User: The target is a response regulator transcription factor from Pseudomonadota, possibly just one domain of it: MNAIREVLAGNIYLSASMHEKLARTLTASRKMPTGLISRLSEREFEVLHLIGLGFSTREIAEKLNRSIKTIDAHRANIKEKLDIPNGKELMRFAIQWIESQ

The starting design is an antibody Fv: VH: DVQLQESGPSLVKPSQTLSLTCSVTGDSKTSRSRSWIRKFPGNRLEYMGFVSYFGITNYNPSLKSRISITRDTSKNQYYLDLNSVTTEDTATYYCANMRFNYWGQGTLVTVSA VL: DIVLTQSPATLSVTPGNSVSLSCRASQSVDDNLHWYQQKSHESPRLLIKYASTRLSGIPSRFSGSGSGTDFTLSINSVETEDFGMYFCQQDNSLPFTFGGGTKLEIK

Computed backbone of the complex, before any changes:
Amino acid sequence: MNAIREVLAGNIYLSASMHEKLARTLTASRKMPTGLISRLSEREFEVLHLIGLGFSTREIAEKLNRSIKTIDAHRANIKEKLDIPNGKELMRFAIQWIESQ
Amino acid sequence: DVQLQESGPSLVKPSQTLSLTCSVTGDSKTSRSRSWIRKFPGNRLEYMGFVSYFGITNYNPSLKSRISITRDTSKNQYYLDLNSVTTEDTATYYCANMRFNYWGQGTLVTVSA
Amino acid sequence: DIVLTQSPATLSVTPGNSVSLSCRASQSVDDNLHWYQQKSHESPRLLIKYASTRLSGIPSRFSGSGSGTDFTLSINSVETEDFGMYFCQQDNSLPFTFGGGTKLEIK
């Protein structure tokens, strides 16, 4: 039940069963499969979300109370896990993900 | 598909709080993050701020701590509060999606004694 | 804040002729530069995103070019419905900013 709302809202957690309504909604979408997003840790997902909202690495570090070096490490891990070649494409992916929410 | 509608008073007195509502209807597949923008007399556009689906906000530093953007997810409504207004806050106020792909019709707010 | 400077402020053109509108950023915005049209009593309408990508439904006479700090919106064979305000906008860095606009008017 709640899984449909979570996927439509763009959350990475699929906690409830998928039913016919969700299947029709997801089939009509060309959005990235949720499986790839679920490979991210909770911290990495937070960083991806903030990238998509337009925050710089420094702003993300301040917002999450972490060092810039830690945020850079998260960005590198996100690119590796999602097979994204560079920071420009990471930003595009994050923006598109936010807009699909 | 998605429709954005701004509502609120068209006249506000100086020193009061300007409060506007953005009501969203239509296709549920659009972004649920919302931005506020205003257009001054003379055609200057100013990004005011946004609120994300998860409640994260960003405000233009030009507005300092006068601005608050909030949301009610159950009503699919987004709110702009601008405190301590002056005549310089007279503008047409728009809500839009996060990256300004879709805009509401706008509402003119005049700040006058 | 990234300042976007649009020129000219006003551009008078006879329908059928072509025009170019300039947007210059105070620092690089890569290709995170977008173009909007706003006609009288209407809301802004996105024409071009990411410097050169025309949105679906936008006539092919509109095109965008540039990257970094210098950007151009071109309108080939201006039609009467094209008159109005044109704004560039950057979302490379917060706060997001708009240019001062170019008014396209009939000569």

How does it sit?

Advisor: The structures here are models, so every effect on binding is a prediction rather than a measurement. Numbering runs sequentially along each chain, and residues not marked heavy or light are the target's.

Heavy F50, S52, I56 and M98 gather around L53, while heavy F50, I56 and N58 meet the loop residue F55. Heavy F54 rests on H49. Heavy R99 hydrogen-bonds to the G52 backbone and lies against I95, and heavy S31 and R32 bond to E99 and Q101, respectively. Light D31 forms salt bridges with K88 and R92, light Y50 leans on R92, and light L94 covers G54 and F55.

User: What happens with heavy Y53M, heavy I56F and light L94W?

Advisor: Heavy Y53 has no stable contact, heavy I56 touches L53 and F55, and light L94 touches G54 and F55. Predicted affinity falls sharply, and no reliable pose emerges. Two larger rings may crowd F55. The starting design remains the working design.

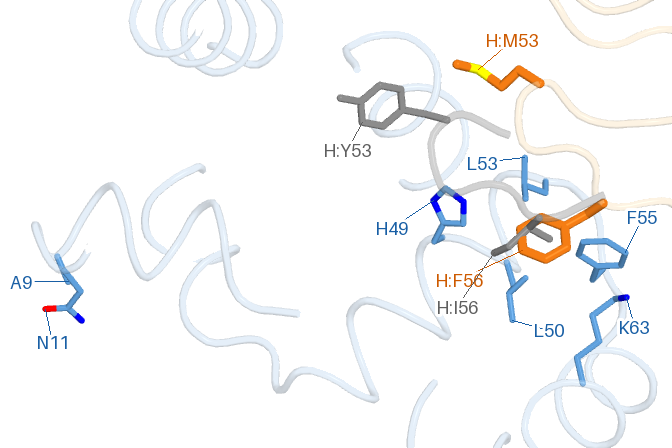
Heavy I56F and Y53M near H49, L53 and F55, with old side chains gray, new ones orange and target residues blue. Only one of the repeated predictions is pictured each time, with dashes for its possible hydrogen bonds; only those that persist from model to model count as bonds in the text.

User: And light N32E with light L94S?

Advisor: Light N32 grazes M91, and light L94 covers the target's loop. This mutant comes out far behind in the prediction, without a trustworthy pose. Serine probably gives up nonpolar cover over F55, though the added charge could also matter.

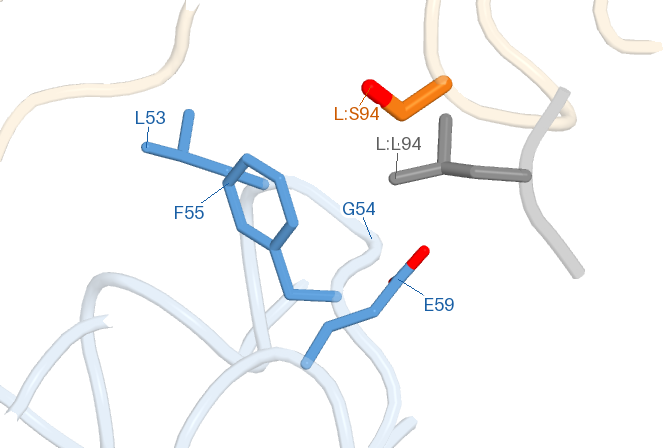
Light L94S beside G54 and F55.

User: What about heavy Y53I, heavy F54W and light N32D?

Advisor: Heavy Y53 makes no lasting contact, heavy F54 rests on H49, and light N32 skims M91. The predicted effect is strongly negative, and the pose is uncertain. Tryptophan may be too bulky beside H49, or an acid unsuited to M91.

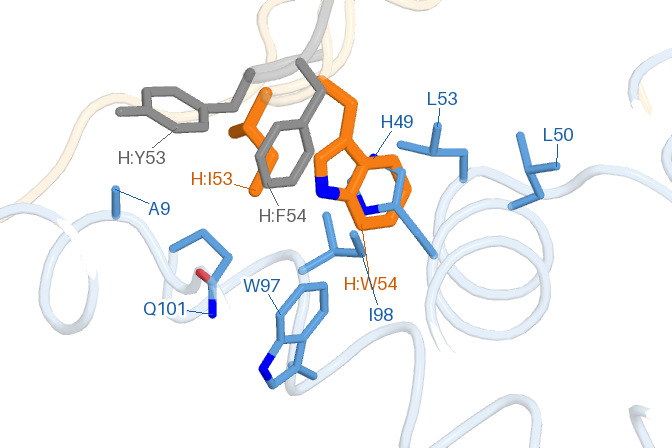
Heavy F54W and Y53I, overlaid on the working design's pose, near H49 and W97.

User: How does heavy N101Y with light N32Q fare?

Advisor: Heavy N101 only brushes E99, as light N32 does M91. Predicted affinity rises, and this becomes the working design. Light Q32 now lies against M91, plausibly because glutamine reaches farther while staying neutral. Heavy Y101 finds no stable partner, but the pose shifts, and heavy N97 and the heavy R99 backbone gain hydrogen bonds to E99. Either mutation could be responsible.

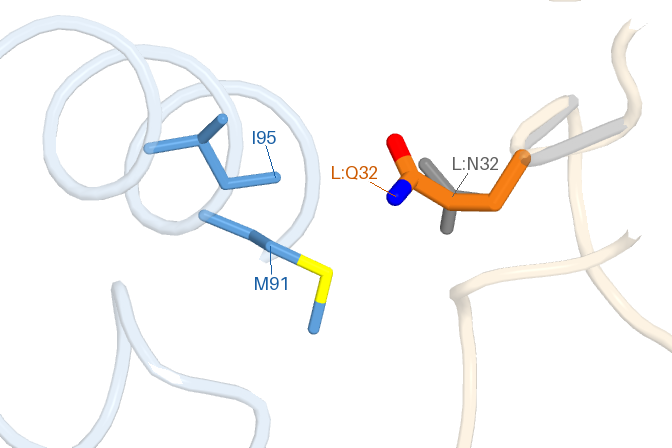
Light N32Q near M91 and I95, with the previous binder overlaid on the new pose.

User: What do heavy R99K and light N92W do?

Advisor: Heavy R99 bonds to the G52 backbone and touches I95 and E99, while light N92 grazes M91. The modelled interaction gets much weaker, with no dependable pose. Lysine keeps the charge but may not reproduce the hydrogen bonding of arginine's flat guanidinium group. Both mutations are dropped.

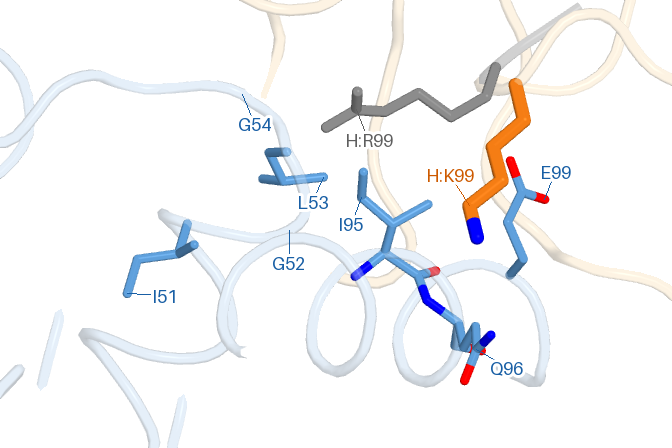
Heavy R99K, overlaid on the working design's pose, near G52, I95 and E99.

User: And heavy S31Y with light Y50R?

Advisor: Heavy S31 hydrogen-bonds to E99, and light Y50 leans on R92. Predicted affinity decreases steeply. In a shifted pose, heavy Y31 merely brushes K21 and Q101, and light R50 sits close to R92. A lost bond and repulsion between arginines probably both contribute.

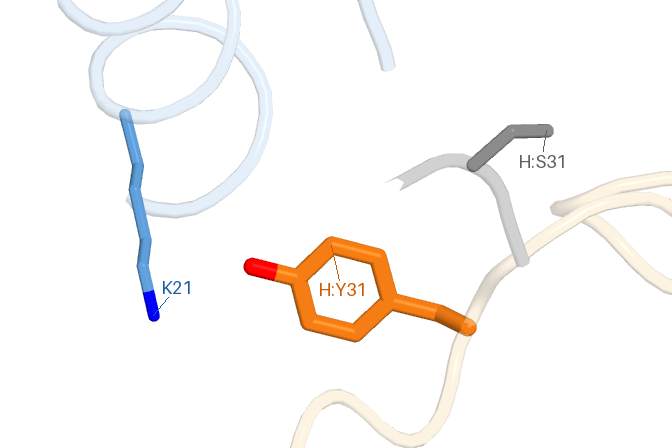
Heavy S31Y near K21, with the working design overlaid on the mutant's pose.

User: What comes of heavy T57V and heavy M98Y?

Advisor: Heavy T57 skims F55 and K63, and heavy M98 rests on L53. The pair comes out far behind in the prediction. Heavy V57 changes little, while heavy Y98 bonds to the G52 backbone and meets L53, I98 and E99. However, the pose moves, heavy Y53 loses a bond to H49, and heavy R99 lets go of E99. The ring may win its contacts by displacing its neighbours.

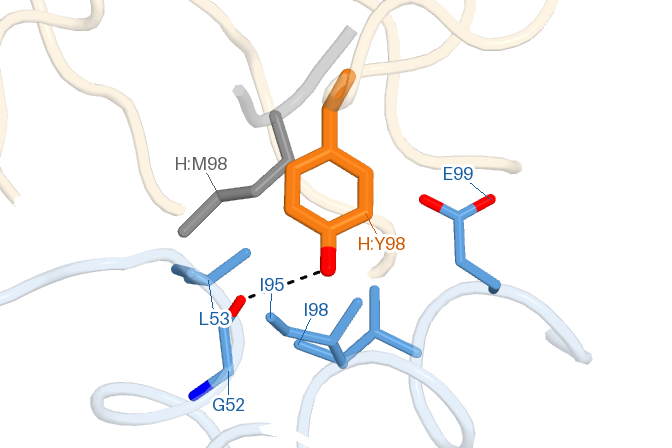
Heavy M98Y among G52, L53, I98 and E99.

User: How about heavy S33E and light D31V?

Advisor: Heavy S33 grazes I98, and light D31 pairs with K88 and R92. Predicted affinity falls. Heavy E33 forms a salt bridge with K21, but light V31 only skims R92. The binder shifts, losing the bonds from heavy Y53 to H49 and heavy N97 to E99. Its new contacts apparently fail to compensate.

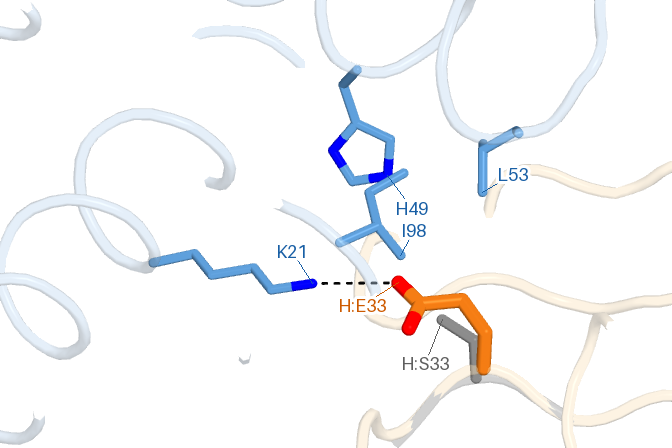
Heavy S33E near K21 and I98, with the working design overlaid on the mutant's pose.

User: What about heavy F54W with heavy R99V?

Advisor: Heavy F54 now touches L22, H49 and L53, and heavy R99 spans G52, I95 and E99. The predicted effect is heavily negative, leaving no credible pose. Valine's side chain cannot hydrogen-bond to G52, and tryptophan may again be oversized.

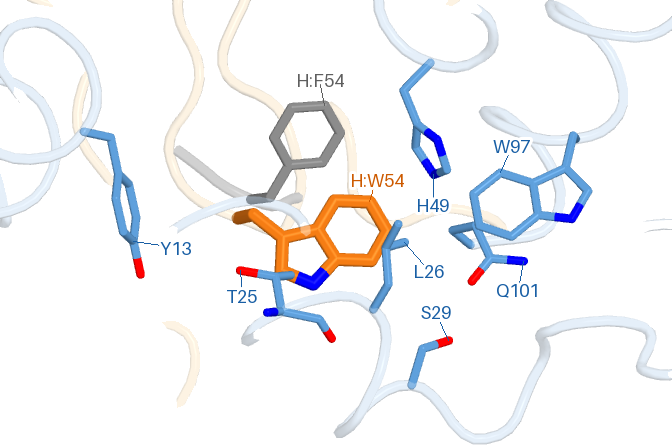
Heavy F54W, overlaid on the working design's pose, near H49 and W97.

User: And heavy M98N, light Q32D and light N92F?

Advisor: Heavy M98 rests on L53 and light Q32 on M91, which light N92 also brushes. The modelled interaction weakens greatly. Heavy N98 only skims its surroundings, light F92 has no lasting contact, and light D32 forms a salt bridge with K88 as the pose shifts. Trading contact with L53 and M91 for a charge pair seems a poor exchange.

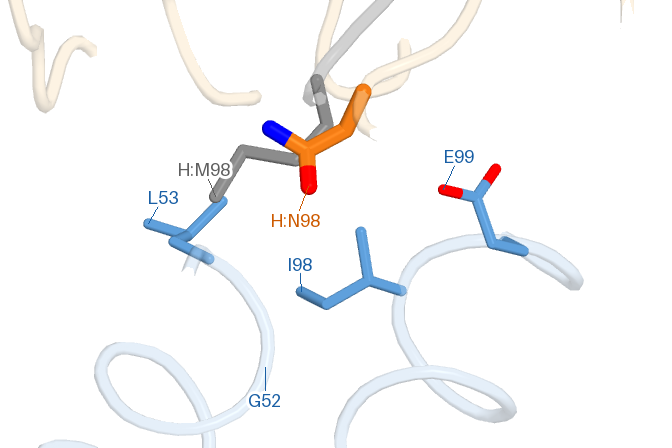
Heavy M98N near G52, L53, I98 and E99.

User: What follows from heavy R32L and light F96W?

Advisor: Heavy R32 lies against Q101, and light F96 grazes L53. This mutant comes out behind in the prediction. Heavy L32 hardly reaches Q101, light W96 just brushes L53 and G54, and heavy R99 loses E99. A long polar side chain probably suits the target's chain end better.

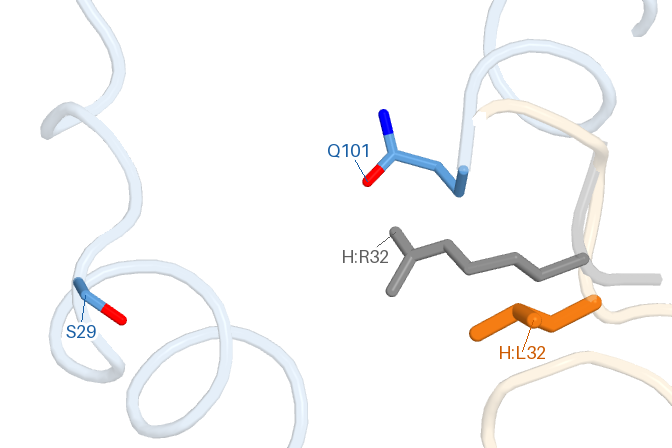
Heavy R32L near S29 and Q101.

User: How do heavy F50G and heavy N97Q do?

Advisor: Heavy F50 covers L53 and F55, and heavy N97 hydrogen-bonds to E99. Predicted affinity drops a long way. Heavy G50 holds no contact, and heavy Q97 only grazes E99. The pose slides, taking heavy I56 off F55 and heavy M98 off L53. Removing the ring likely hollows out the hydrophobic cluster.

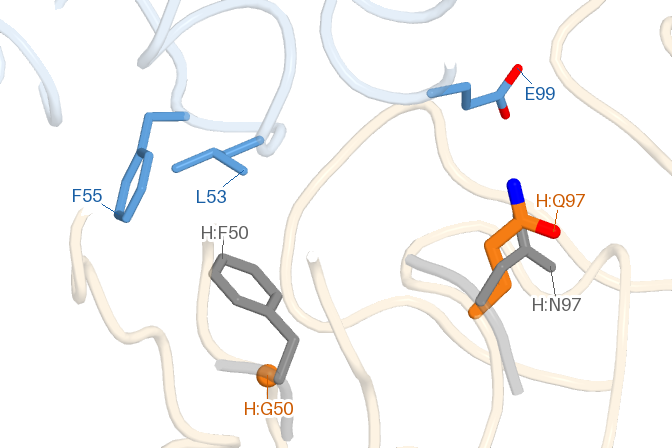
Heavy F50G and N97Q with L53, F55 and E99.

User: What about heavy S52A, heavy N97S and light D30E?

Advisor: Heavy S52 touches L53, heavy N97 bonds to E99, and light D30 skims K88. Predicted affinity decreases markedly. Heavy A52 and light E30 keep similar contacts, but heavy S97 loses the bond, and the shifted pose breaks the one between heavy Y53 and H49. Asparagine may have just the reach that E99 requires.

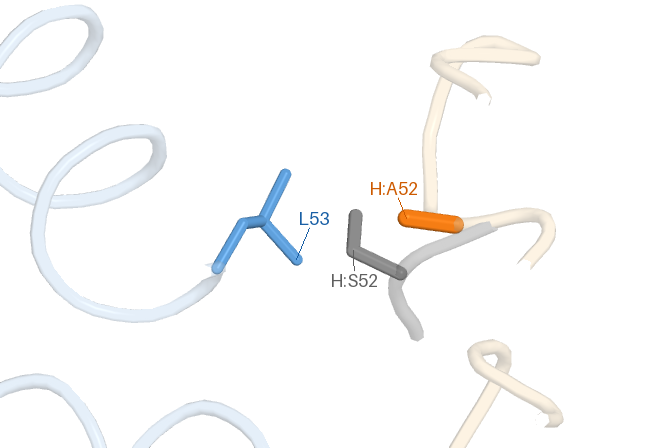
Heavy S52A beside L53.

User: And heavy F54L, heavy M98I and light D31M?

Advisor: Heavy F54 touches L22, H49 and L53, heavy M98 rests on L53, and light D31 pairs with K88 and R92. The modelled interaction gets stronger, making this the working design. Heavy L54 settles against F45 and H49, while heavy I98 and light M31 make only glancing contacts. In the shifted pose, heavy S52 bonds to H49, heavy Y53 switches its bond to W97, and heavy R32 gains a backbone bond with Q101. The smaller leucine may permit a better fit despite the lost salt bridges, though no mutant tests it alone.

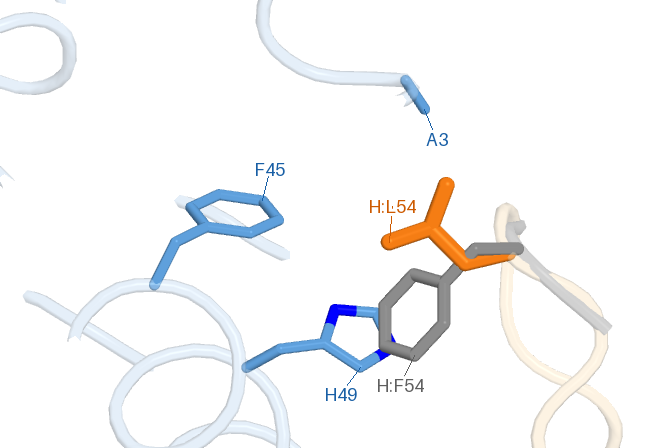
Heavy F54L near F45 and H49, with the previous binder overlaid on the new pose.

User: What happens with heavy Y53I, light Y50Q and light F96T?

Advisor: Heavy Y53 bonds to W97 and touches H49, I98 and Q101. Light Y50 leans on R92, and light F96 grazes L53 and G54. The predicted effect is severely negative, and no reliable pose remains. Losing aromatic surface at all these sites, along with the hydroxyl of heavy Y53, is a plausible cause.

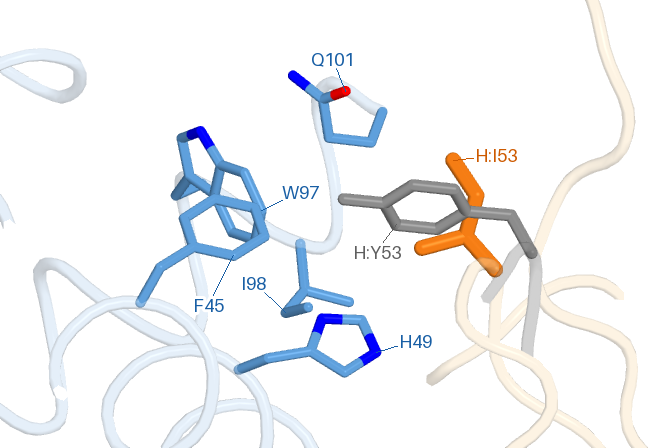
Heavy Y53I near H49, W97, I98 and Q101.

User: How about heavy N97Y with heavy R99I?

Advisor: Heavy N97 bonds to E99, while heavy R99 bonds to G52 and lies on I95. Predicted affinity plunges, and the pose is unresolved. Isoleucine cannot supply arginine's bond, and tyrosine probably fits poorly in asparagine's place.

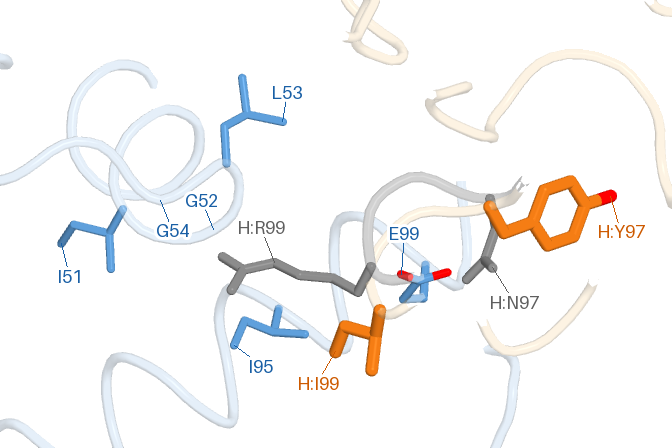
Heavy R99I and N97Y, overlaid on the working design's pose, near G52, I95 and E99.

User: And heavy S28T, S52G and R99K?

Advisor: Heavy S28 has no stable partner, heavy S52 bonds to H49 and touches L53, and heavy R99 holds G52 and I95. The mutant lands far behind in the prediction, with no convincing pose. Glycine removes the hydroxyl beside H49, and lysine again seems a poor substitute for arginine.

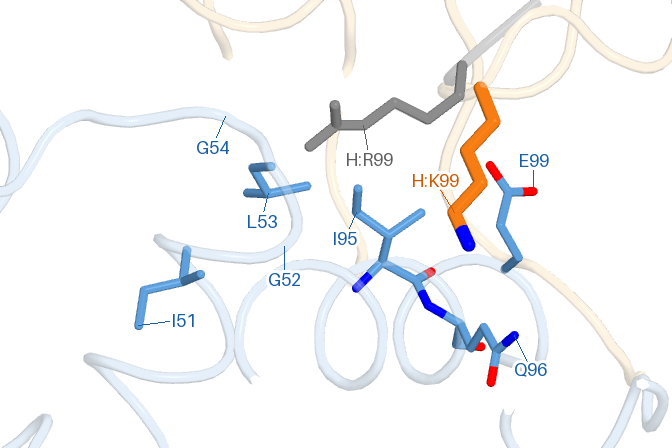
Heavy R99K, overlaid on the working design's pose, near G52 and I95.

User: What do heavy S31T and heavy S33E do?

Advisor: Heavy S31 rests on E99, and heavy S33 skims I98. The modelled interaction becomes much weaker. Heavy T31 only brushes R30 and Q101, and heavy E33 lies against L53. The recently gained bonds to H49, W97 and Q101 disappear. Extra bulk or charge here may unsettle the neighbouring contacts.

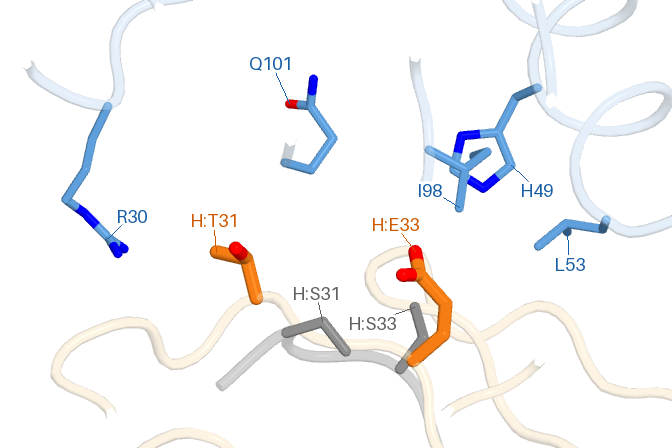
Heavy S31T and S33E near R30, L53 and Q101, with the working design overlaid on the mutant's pose.

User: Which design is best overall?

Advisor: The one carrying heavy F54L, M98I and N101Y with light D31M and N32Q. It comes out far ahead of the start in the prediction, with a confidently modelled interface.

Its sequence is: VH: DVQLQESGPSLVKPSQTLSLTCSVTGDSKTSRSRSWIRKFPGNRLEYMGFVSYLGITNYNPSLKSRISITRDTSKNQYYLDLNSVTTEDTATYYCANIRFYYWGQGTLVTVSA VL: DIVLTQSPATLSVTPGNSVSLSCRASQSVDMQLHWYQQKSHESPRLLIKYASTRLSGIPSRFSGSGSGTDFTLSINSVETEDFGMYFCQQDNSLPFTFGGGTKLEIK

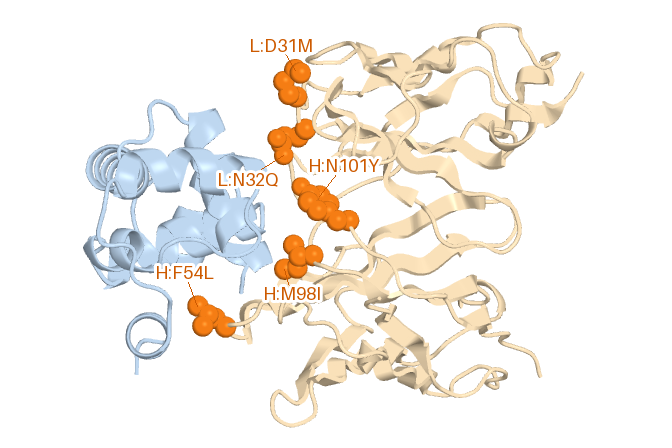
The final complex, with the target pale blue, the binder pale orange and side chains that differ from the start as orange spheres.

User: What does this target want from a binder?

Advisor: The mutations all come in groups, so single-position preferences are inferences. The predictions favor nonpolar cover over L53 and F55, from an aromatic heavy F50 and aliphatic heavy I56 and light L94, with leucine at heavy 54 against F45 and H49.

Around that patch, they favor well-placed hydrogen bonds: heavy R99 to the G52 backbone, heavy N97 to E99, heavy S52 to H49, heavy Y53 to W97 and heavy R32 to Q101. They also favor a neutral light Q32 on M91 and an aromatic light Y50 on R92. Light D30 pairs with K88 in the final model, while the salt bridges of light D31 appear dispensable.

They disfavor replacing heavy R99, N97 or Y53, enlarging heavy S31, or putting tryptophan at heavy 54. Acids at heavy 33 or light 32 also fare poorly, even when they find a salt bridge, as does a positive charge facing R92.